# Designing a nanobody for a charged, helical surface

How does a binder hold a helical surface where greasy patches are ringed by charge? That is the problem posed by this target, a DUF4890 domain-containing protein from Chitinophaga. The binder is a nanobody, which reaches out mainly through three loops, CDR1 to CDR3.

Target sequence: MVLKTKTRPAFLAAFLMLITFAASAQNKAILKDSTPEQLAKMQTEWMQEKLGLSTTQTAQVYDVNLQYARKNAPLLQSTAGKRSRFKKLKALQEEKLAALGKILDADQYKNYEALRKQMLNSIKESRK

Starting nanobody: EVQLVESGGGLVQAGGSLRLSCVASGIGARLKFMAWYRQPPGNERDWVATIFLDRTYYADSVKGRFTVSRDNAKNTLYLQMNSLEPEDTATYYCWDGFNLIWGQGTLVTVSS

In silico complex, binder last:
């Protein structure tokens, strides 16, 4: 993955964020007890505030966040095929990033990737 | 920029109660995704309780004894701790998941 890892930094960061997010006791509790609609609402409000989304972008981002929250839900709650579930979640995250790239402008997309990395760092700090 | 300041820690006897406060200040303070963590002496920081939107979540070790709440008018997150045990001794930290920041912590010591 040498050159491909460098050419897909968003993919790697999304991969680590998803694993780290699912592994923490807080995030497991939230994922277990939250609906896709609740997760999409929080993600959209976070993105609206941090990225300065327009009203049109906010509606479009909500639809994407909801679509993928719904697709992720059975995979996150399943206990079977851990390696297969992980691979599927990774592929869904790549699809989501591509969909967001059609909605966000270049600066918004760059800032979104930076904020997701910051979230991963904050979660790692909670494990010190 | 948002800042978090915890208070209300101190020394308390086993079986007692304390209420911790976390005041959020600065433009962009949101109490939509807030948590309490604690760090026992010589140990890693452990999750305690979270408010996410209008829902609350608790670690198994504190369910039924601790209650997380917020007062949006005061930009303050609370942790009500009842039936305290010596094992609850720790530095308690406030975390803002919306702004990705930590407070400086407040020490709680529960004596036998």
């Amino acid at each position: 993955m040498v050159l491909k890892t460098k050419t897909r930094p968003a993919f790697l960061a999304a991969f680590l964020m998803l694993i780290t997010f699912a592994a923490s006791a807080q995030n497991k509790a939230i994922l277990k007890d939250s609906t896709p609609e609740q997760l999409a609402k929080m993600q959209t409000e976070w993105m609206q505030e941090k990225l300065g989304l327009s009203t049109t972008q906010t509606a479009q981002v909500y639809d994407v966040n909801l679509q993928y929250a719904r697709k992720n839900a059975p995979l996150l709650q399943s206990t079977a095929g851990k390696r297969s579930r992980f691979k599927k979640l990774k592929a869904l995250q790549e699809e989501k990033l591509a969909a967001l790239g059609k909605i966000l402008d270049a600066d918004q997309y760059k800032n979104y990737e930076a904020l997701r990395k910051q979230m991963l760092n904050s979660i790692k700090e909670s494990r010190k | 920029e948002v800042q978090l300041v915890e208070s209300g820690g101190g020394l308390v006897q086993a079986g007692g109660s304390l209420r911790l406060s976390c005041v959020a200040s600065g433009i962009g303070a949101r109490l939509k995704f807030m948590a309490w963590y604690r760090q026992p002496p010589g140990n890693e920081r452990d999750w305690v309780a979270t408010i996410f939107l209008d829902r609350t979540y608790y670690a198994d070790s504190v369910k039924g004894r601790f209650t997380v709440s917020r007062d949006n008018a005061k930009n303050t997150l609370y942790l009500q701790m009842n039936s305290l045990e010596p094992e609850d001794t720790a530095t308690y930290y406030c975390w803002d998941g919306f702004n990705l920041i930590w407070g400086q912590g407040t020490l709680v010591t529960v004596s036998s």

On the target, I30, M42, W46 and M119 offer greasy or aromatic surface. Around them lie acids (D33, E45, E49, E125), bases (K50, K128) and polar residues such as Q26 and S122. A good binder side chain has to suit its own small neighbourhood.

The structures here are models, and whether each change helps or hurts binding was computed, never confirmed by measurement. Residues are numbered sequentially along each chain. Each mutant is compared with the best design so far.

## 1. G97R + F98W

Both positions are in CDR3. In the starting design, G97 only grazes the target's W46, while F98 packs against W46 and E49 and its backbone hydrogen-bonds to W46.

For binding to the target, G97R + F98W is predicted to be beneficial. R97 now hydrogen-bonds to Q26 and N27. W98 keeps its earlier contacts, extends to M42 and E45, and adds a hydrogen bond to E49. Tryptophan's larger ring and its ability to hydrogen-bond probably help, but the pair was not separated. Both substitutions are carried forward.

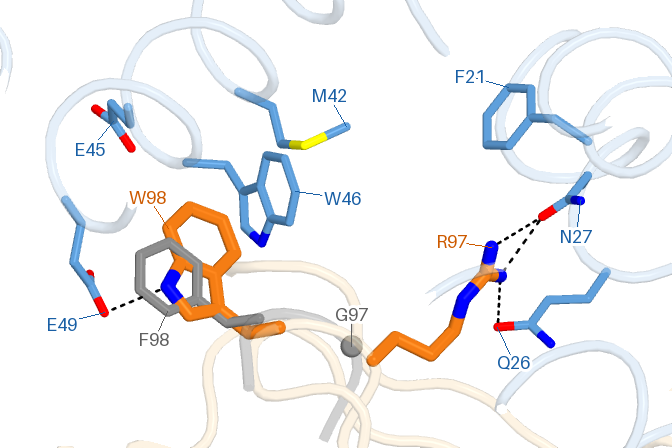
G97R + F98W near F21, Q26, N27, M42, E45, W46 and E49 of the target, with the old side chains gray, the new ones orange and the target's residues blue. Only one of the repeated predictions is pictured each time, with dashes for its possible hydrogen bonds; the description keeps to bonds found in a majority of the models.

## 2. W98R

W98 in CDR3 packs on the target's M42, E45, W46 and E49, and hydrogen-bonds to E49.

W98R is predicted to render the binder much less potent at binding the target. R98 forms a salt bridge with E49 and still touches W46, but the packing on M42 and E45 is gone. One charge pair probably does not repay the lost aromatic surface. W98 stays.

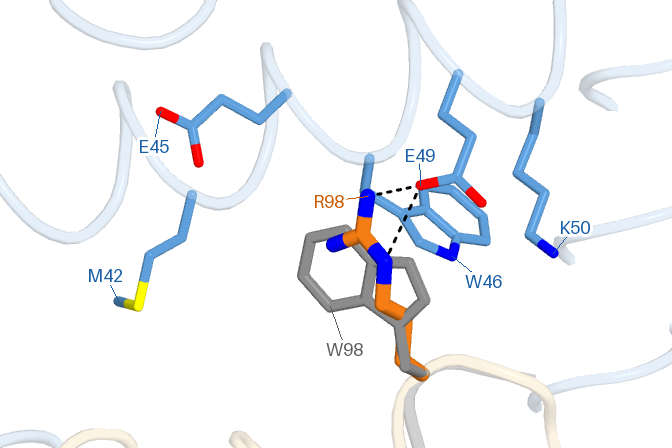
W98R near M42, E45, W46, E49 and K50 of the target.

## 3. R55N + W98F

R55, in CDR2, forms a salt bridge with the target's D33 and hydrogen-bonds to S34 and the backbone of D33. W98 is in the CDR3 setting just described.

R55N + W98F on the target: a probable impairment, by prediction. N55 has no steady contact with the target. F98 keeps the packing of W98 but loses the hydrogen bond to E49. Asparagine carries no charge to pair with D33, which may matter, though this mutant cannot say which substitution costs more. Neither is kept.

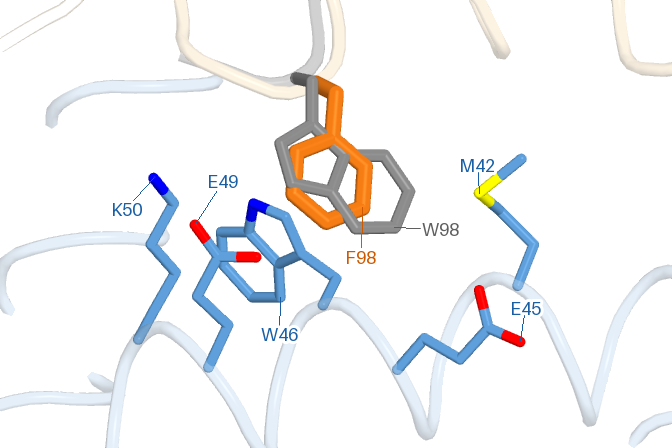
W98F near M42, E45, W46, E49 and K50 of the target.

## 4. I101V

I101 sits late in CDR3 and only just reaches the target's S122.

For binding to the target, I101V is predicted to be neutral. V101 has the same faint contact with S122. Trimming a greasy side chain slightly probably matters little where it meets so little of the target. I101 stays.

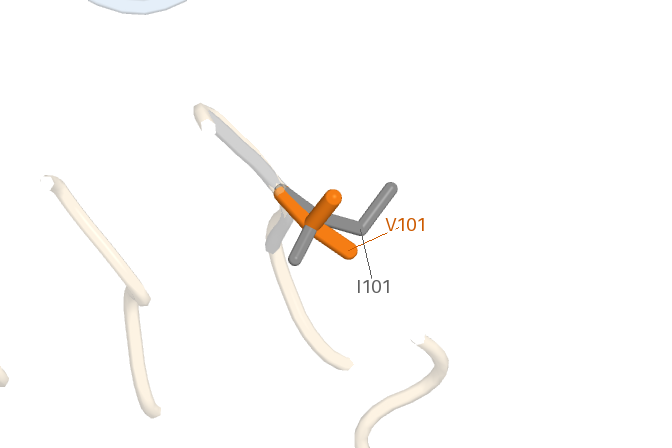
I101V, with no target residue close enough to be drawn.

## 5. F52L + R55H

Both residues are in CDR2. F52 packs on the target's I30 and M42, and R55 holds D33 and S34.

F52L + R55H is expected to render the binder less potent at binding the target. L52 still packs on I30 and M42. H55 gives up D33 and S34 for a hydrogen bond to Q38, and the binder's Y37 loses its hydrogen bond to Q26. The missing salt bridge to D33 is a likely factor, but the two substitutions came together. Neither is kept.

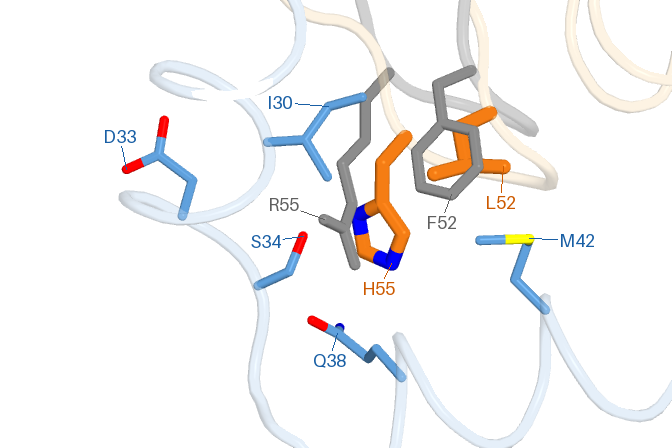
F52L + R55H near I30, D33, S34, Q38 and M42 of the target.

## 6. N99F

N99, in CDR3, hydrogen-bonds to the target's K50.

N99F on the target: a probable impairment, according to the model. F99 merely brushes E49, K50 and Q118. Phenylalanine's side chain cannot replace the hydrogen bond, and these charged and polar neighbours probably offer it little in return. N99 stays.

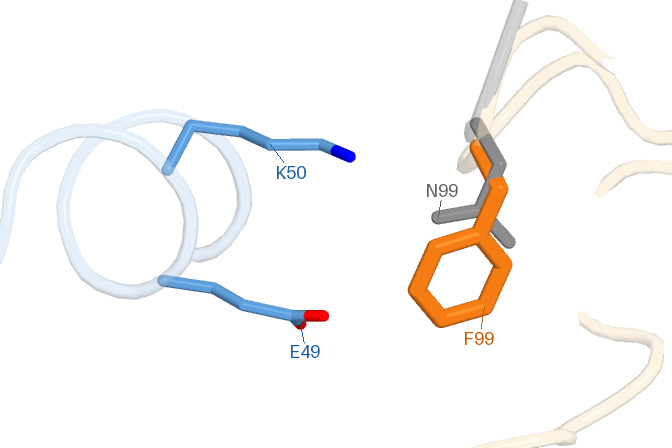
N99F near E49 and K50 of the target.

## 7. R55L

This substitution tests CDR2 position 55 alone. R55 still has its salt bridge with the target's D33 and its hydrogen bonds to D33 and S34.

For binding to the target, R55L is predicted to be detrimental. L55 makes only slight contact with Q38. The binder's R30 gains a salt bridge with E49, but that does not rescue the mutant. Leucine has no charge to offer D33, the likeliest reason for the loss. R55 stays.

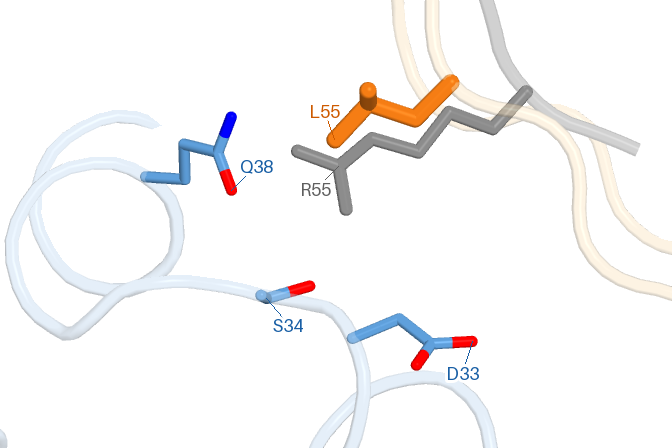
R55L near D33, S34 and Q38 of the target.

## 8. Y57N + N99Y

Y57, at the far end of CDR2, packs on the target's A29, I30 and D33 and hydrogen-bonds to D33. N99, in CDR3, hydrogen-bonds to K50.

Y57N + N99Y is predicted to render the binder far less potent at binding the target. The model does not settle on a trustworthy arrangement for this mutant, so its new contacts cannot be read. Losing tyrosine's aromatic ring may contribute, but the two substitutions cannot be told apart. Both original residues stay.

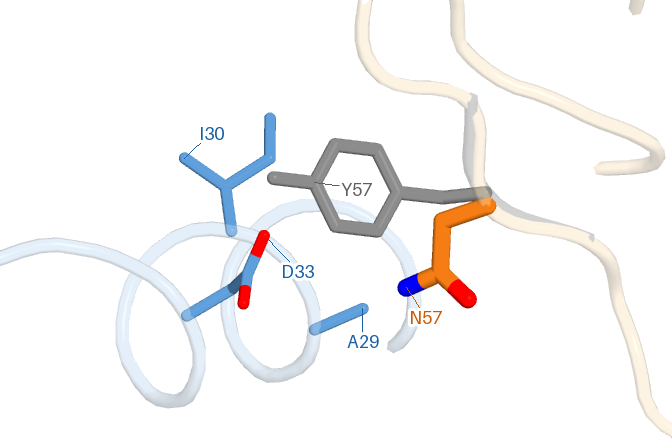
Y57N laid onto the earlier design's pose, near A29, I30 and D33 of the target.

## 9. L53F

L53 is in CDR2 and has no steady contact with the target in the best design so far.

L53F on the target: a probable improvement, by prediction. F53 packs on M42, and the binder's K32 gains a salt bridge with E49, while R97 loses its packing on Q26. The larger aromatic side chain probably finds greasy surface that leucine missed. F53 is carried forward.

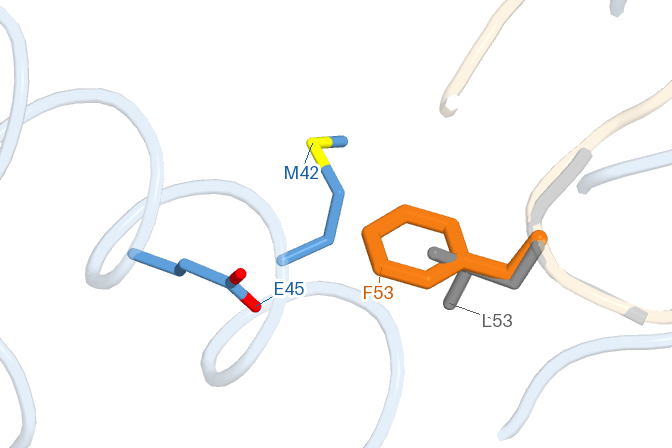
L53F near M42 and E45 of the target.

## 10. L100F

L100, in CDR3, packs on the target's Q118 and M119.

For binding to the target, L100F is predicted to be neutral. F100 keeps both contacts and adds W46 and L115. The wider contact would suggest a gain, so the contacts do not explain this result. L100 stays for now.

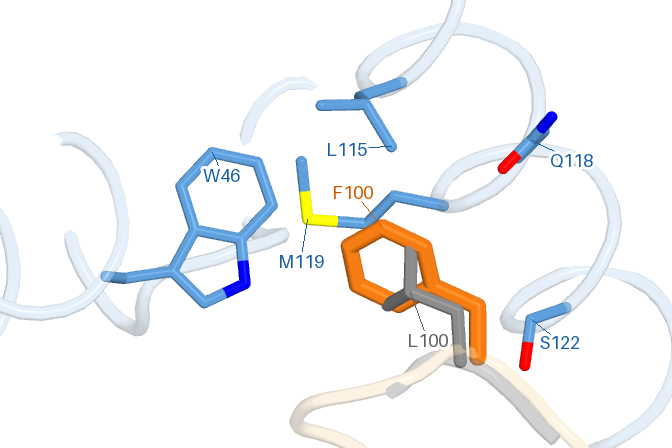
L100F near W46, L115, Q118, M119 and S122 of the target.

## 11. G28N

G28 lies in CDR1, without steady contact with the target.

G28N is predicted to render the binder neither more nor less potent at binding the target. N28 makes no steady contact either, so there is little for the new polar side chain to change. G28 stays.

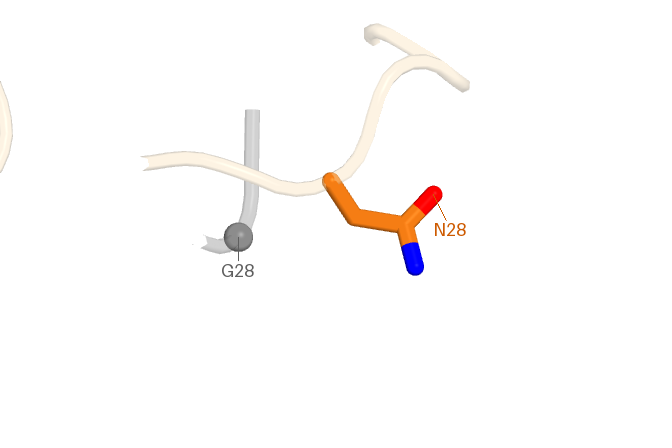
G28N, with no target residue close enough to be drawn.

## 12. T50L + I101F

T50, in CDR2, packs on the target's Q26 and hydrogen-bonds to it. I101, in CDR3, only grazes S122.

T50L + I101F on the target: a probable impairment, and a large one in the prediction. L50 packs on Q26 and I30, but its side chain cannot hydrogen-bond. F101 has no steady contact, and the binder's R97 loses its hydrogen bond to Q26. Less polar contact with Q26 is a plausible cause, though the pair leaves the blame unassigned. Neither is kept.

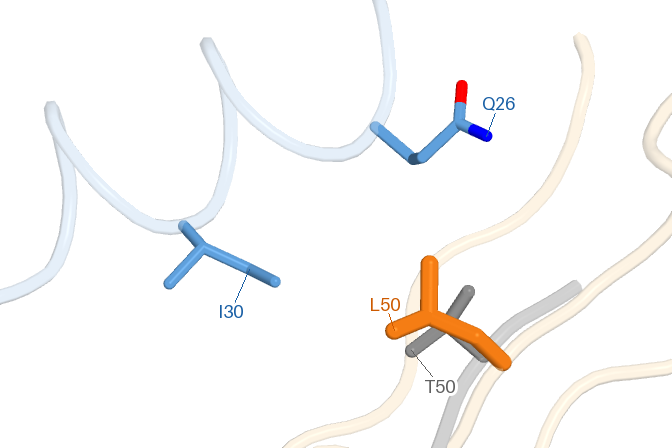
T50L near Q26 and I30 of the target.

## 13. F52Y

F52, in CDR2, packs on the target's I30 and M42.

For binding to the target, F52Y is predicted to be detrimental. Y52 touches the same two residues, so the contacts alone do not account for the loss. One possibility is that tyrosine's added hydroxyl is poorly suited to greasy surroundings. F52 stays.

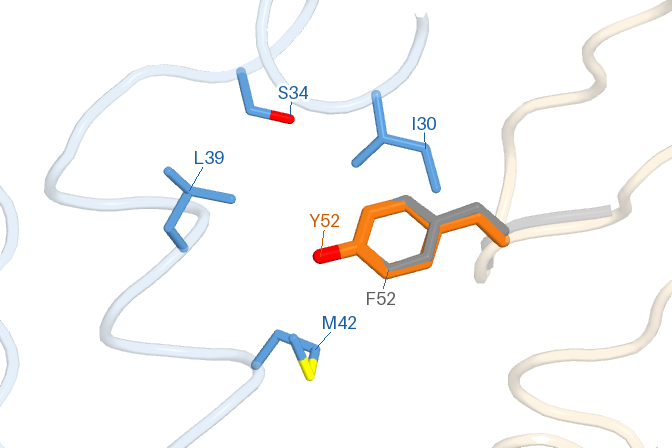
F52Y near I30, S34, L39 and M42 of the target.

## 14. R97W + W98R

These CDR3 neighbours do different jobs: R97 hydrogen-bonds to the target's Q26 and N27, and W98 packs around W46.

R97W + W98R is expected to render the binder far less potent at binding the target. W97 packs on I123 instead, and R98 forms a salt bridge with E49 while keeping only W46 as a packing partner. W98R alone was also predicted to be far worse, so it probably accounts for much of the loss; the effect of R97W remains unclear. Neither is kept.

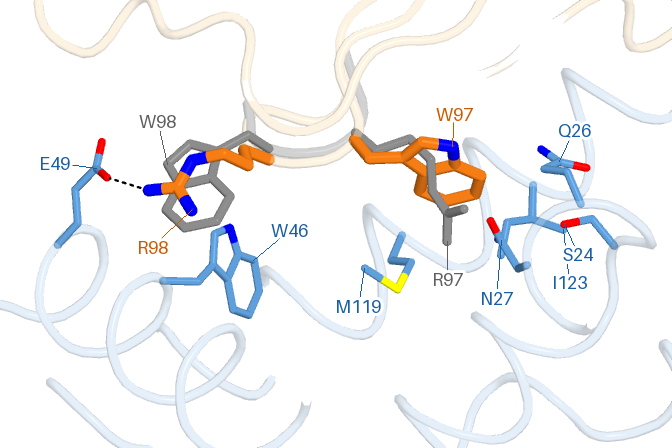
R97W + W98R near S24, Q26, N27, W46, E49, M119 and I123 of the target.

## 15. F52M + L100F

F52, in CDR2, packs on the target's I30 and M42. L100, in CDR3, packs on Q118 and M119.

F52M + L100F on the target: a probable improvement, as computed. M52 keeps I30 and M42. F100 adds packing on W46 and a backbone hydrogen bond to S122, and the backbone of N99 now hydrogen-bonds to Q118. Flexible, greasy methionine probably suits this patch, but F52M was never tried alone, and L100F alone was neutral. Both are carried forward.

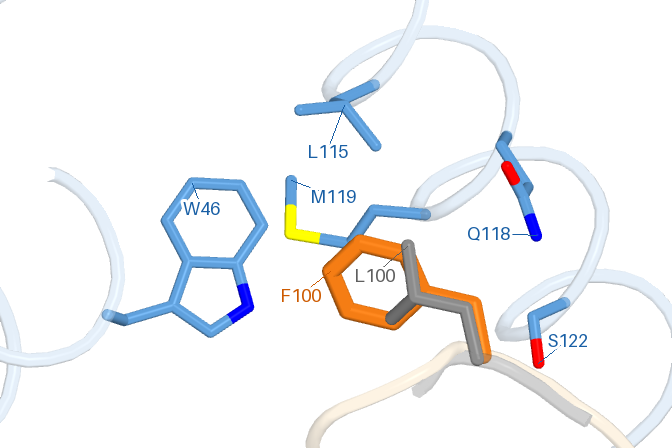
L100F near W46, L115, Q118, M119 and S122 of the target.

## 16. K32R

K32, in CDR1, forms salt bridges with the target's E45 and E49.

For binding to the target, K32R is predicted to be neutral. R32 keeps the salt bridge with E49 but not the one with E45. Both side chains are positively charged, which probably explains why the swap is tolerated. K32 stays.

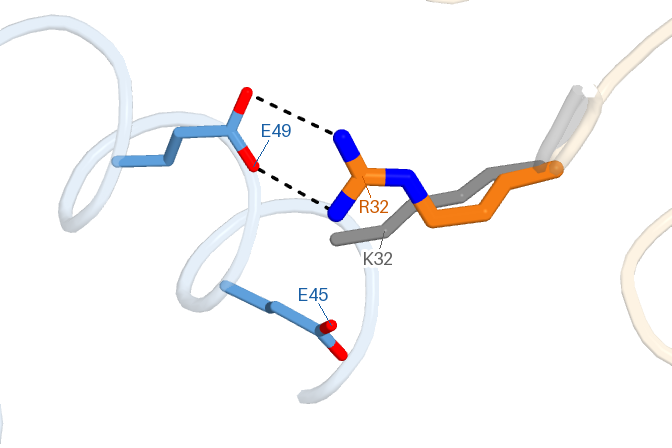
K32R near E45 and E49 of the target.

## 17. W98K

W98, in CDR3, now packs on the target's E45, W46 and E49, with a side-chain hydrogen bond to E49 and a backbone one to W46.

W98K is predicted to render the binder far less potent at binding the target. K98 forms a salt bridge with E49 and packs on W46, E49 and K50, but the binder's F33 loses I30 and M42. As with W98R, a positive charge probably cannot stand in for the aromatic ring. W98 stays.

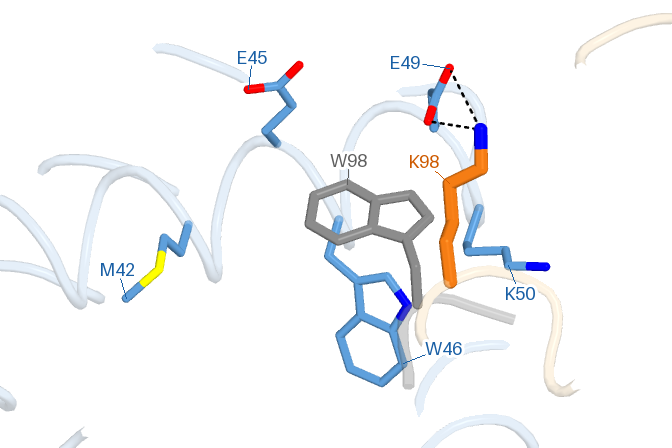
W98K near M42, E45, W46, E49 and K50 of the target.

## The final design

The best design overall is the mutant from trial 15, which carries F52M, L53F, G97R, F98W and L100F. It is predicted to bind far better than the starting nanobody.

Final nanobody: EVQLVESGGGLVQAGGSLRLSCVASGIGARLKFMAWYRQPPGNERDWVATIMFDRTYYADSVKGRFTVSRDNAKNTLYLQMNSLEPEDTATYYCWDRWNFIWGQGTLVTVSS

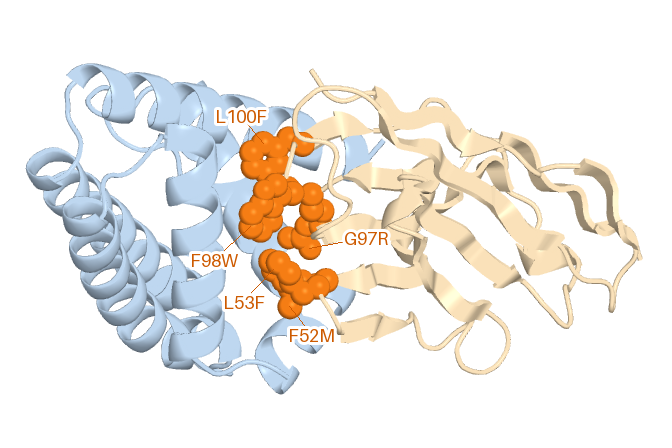
The whole final complex, with the target pale blue, the binder pale orange and the side chains that differ from the start shown as orange spheres.

## What this target wants from a binder

The predictions favor a large aromatic at binder position 98, beside the target's W46 and E49. Tryptophan serves best here; arginine and lysine are each far worse, even though both reach E49. Avoid trading that ring for a charge.

Position 55 wants arginine, facing D33 and S34. Leucine alone weakens predicted binding, and the mutants with asparagine or histidine point the same way, though each carried a second substitution.

Around I30 and M42, greasy side chains are favored: phenylalanine at 53, and methionine or phenylalanine rather than tyrosine at 52. Methionine's own benefit is unproven, because it arrived with F100.

Polar contacts matter too. Keep asparagine at 99, near K50, rather than phenylalanine. Threonine at 50 and tyrosine at 57 look worth keeping, on weaker evidence from paired substitutions. Arginine at 97 suits Q26 and N27, but its share of the gain was never isolated. Position 32 needs a positive charge to face E45 and E49, and lysine or arginine will do.

Positions 28 and 101 meet little of the target, and the mild single substitutions tried there changed nothing in the prediction. Effort is better spent where side chains have a clear partner.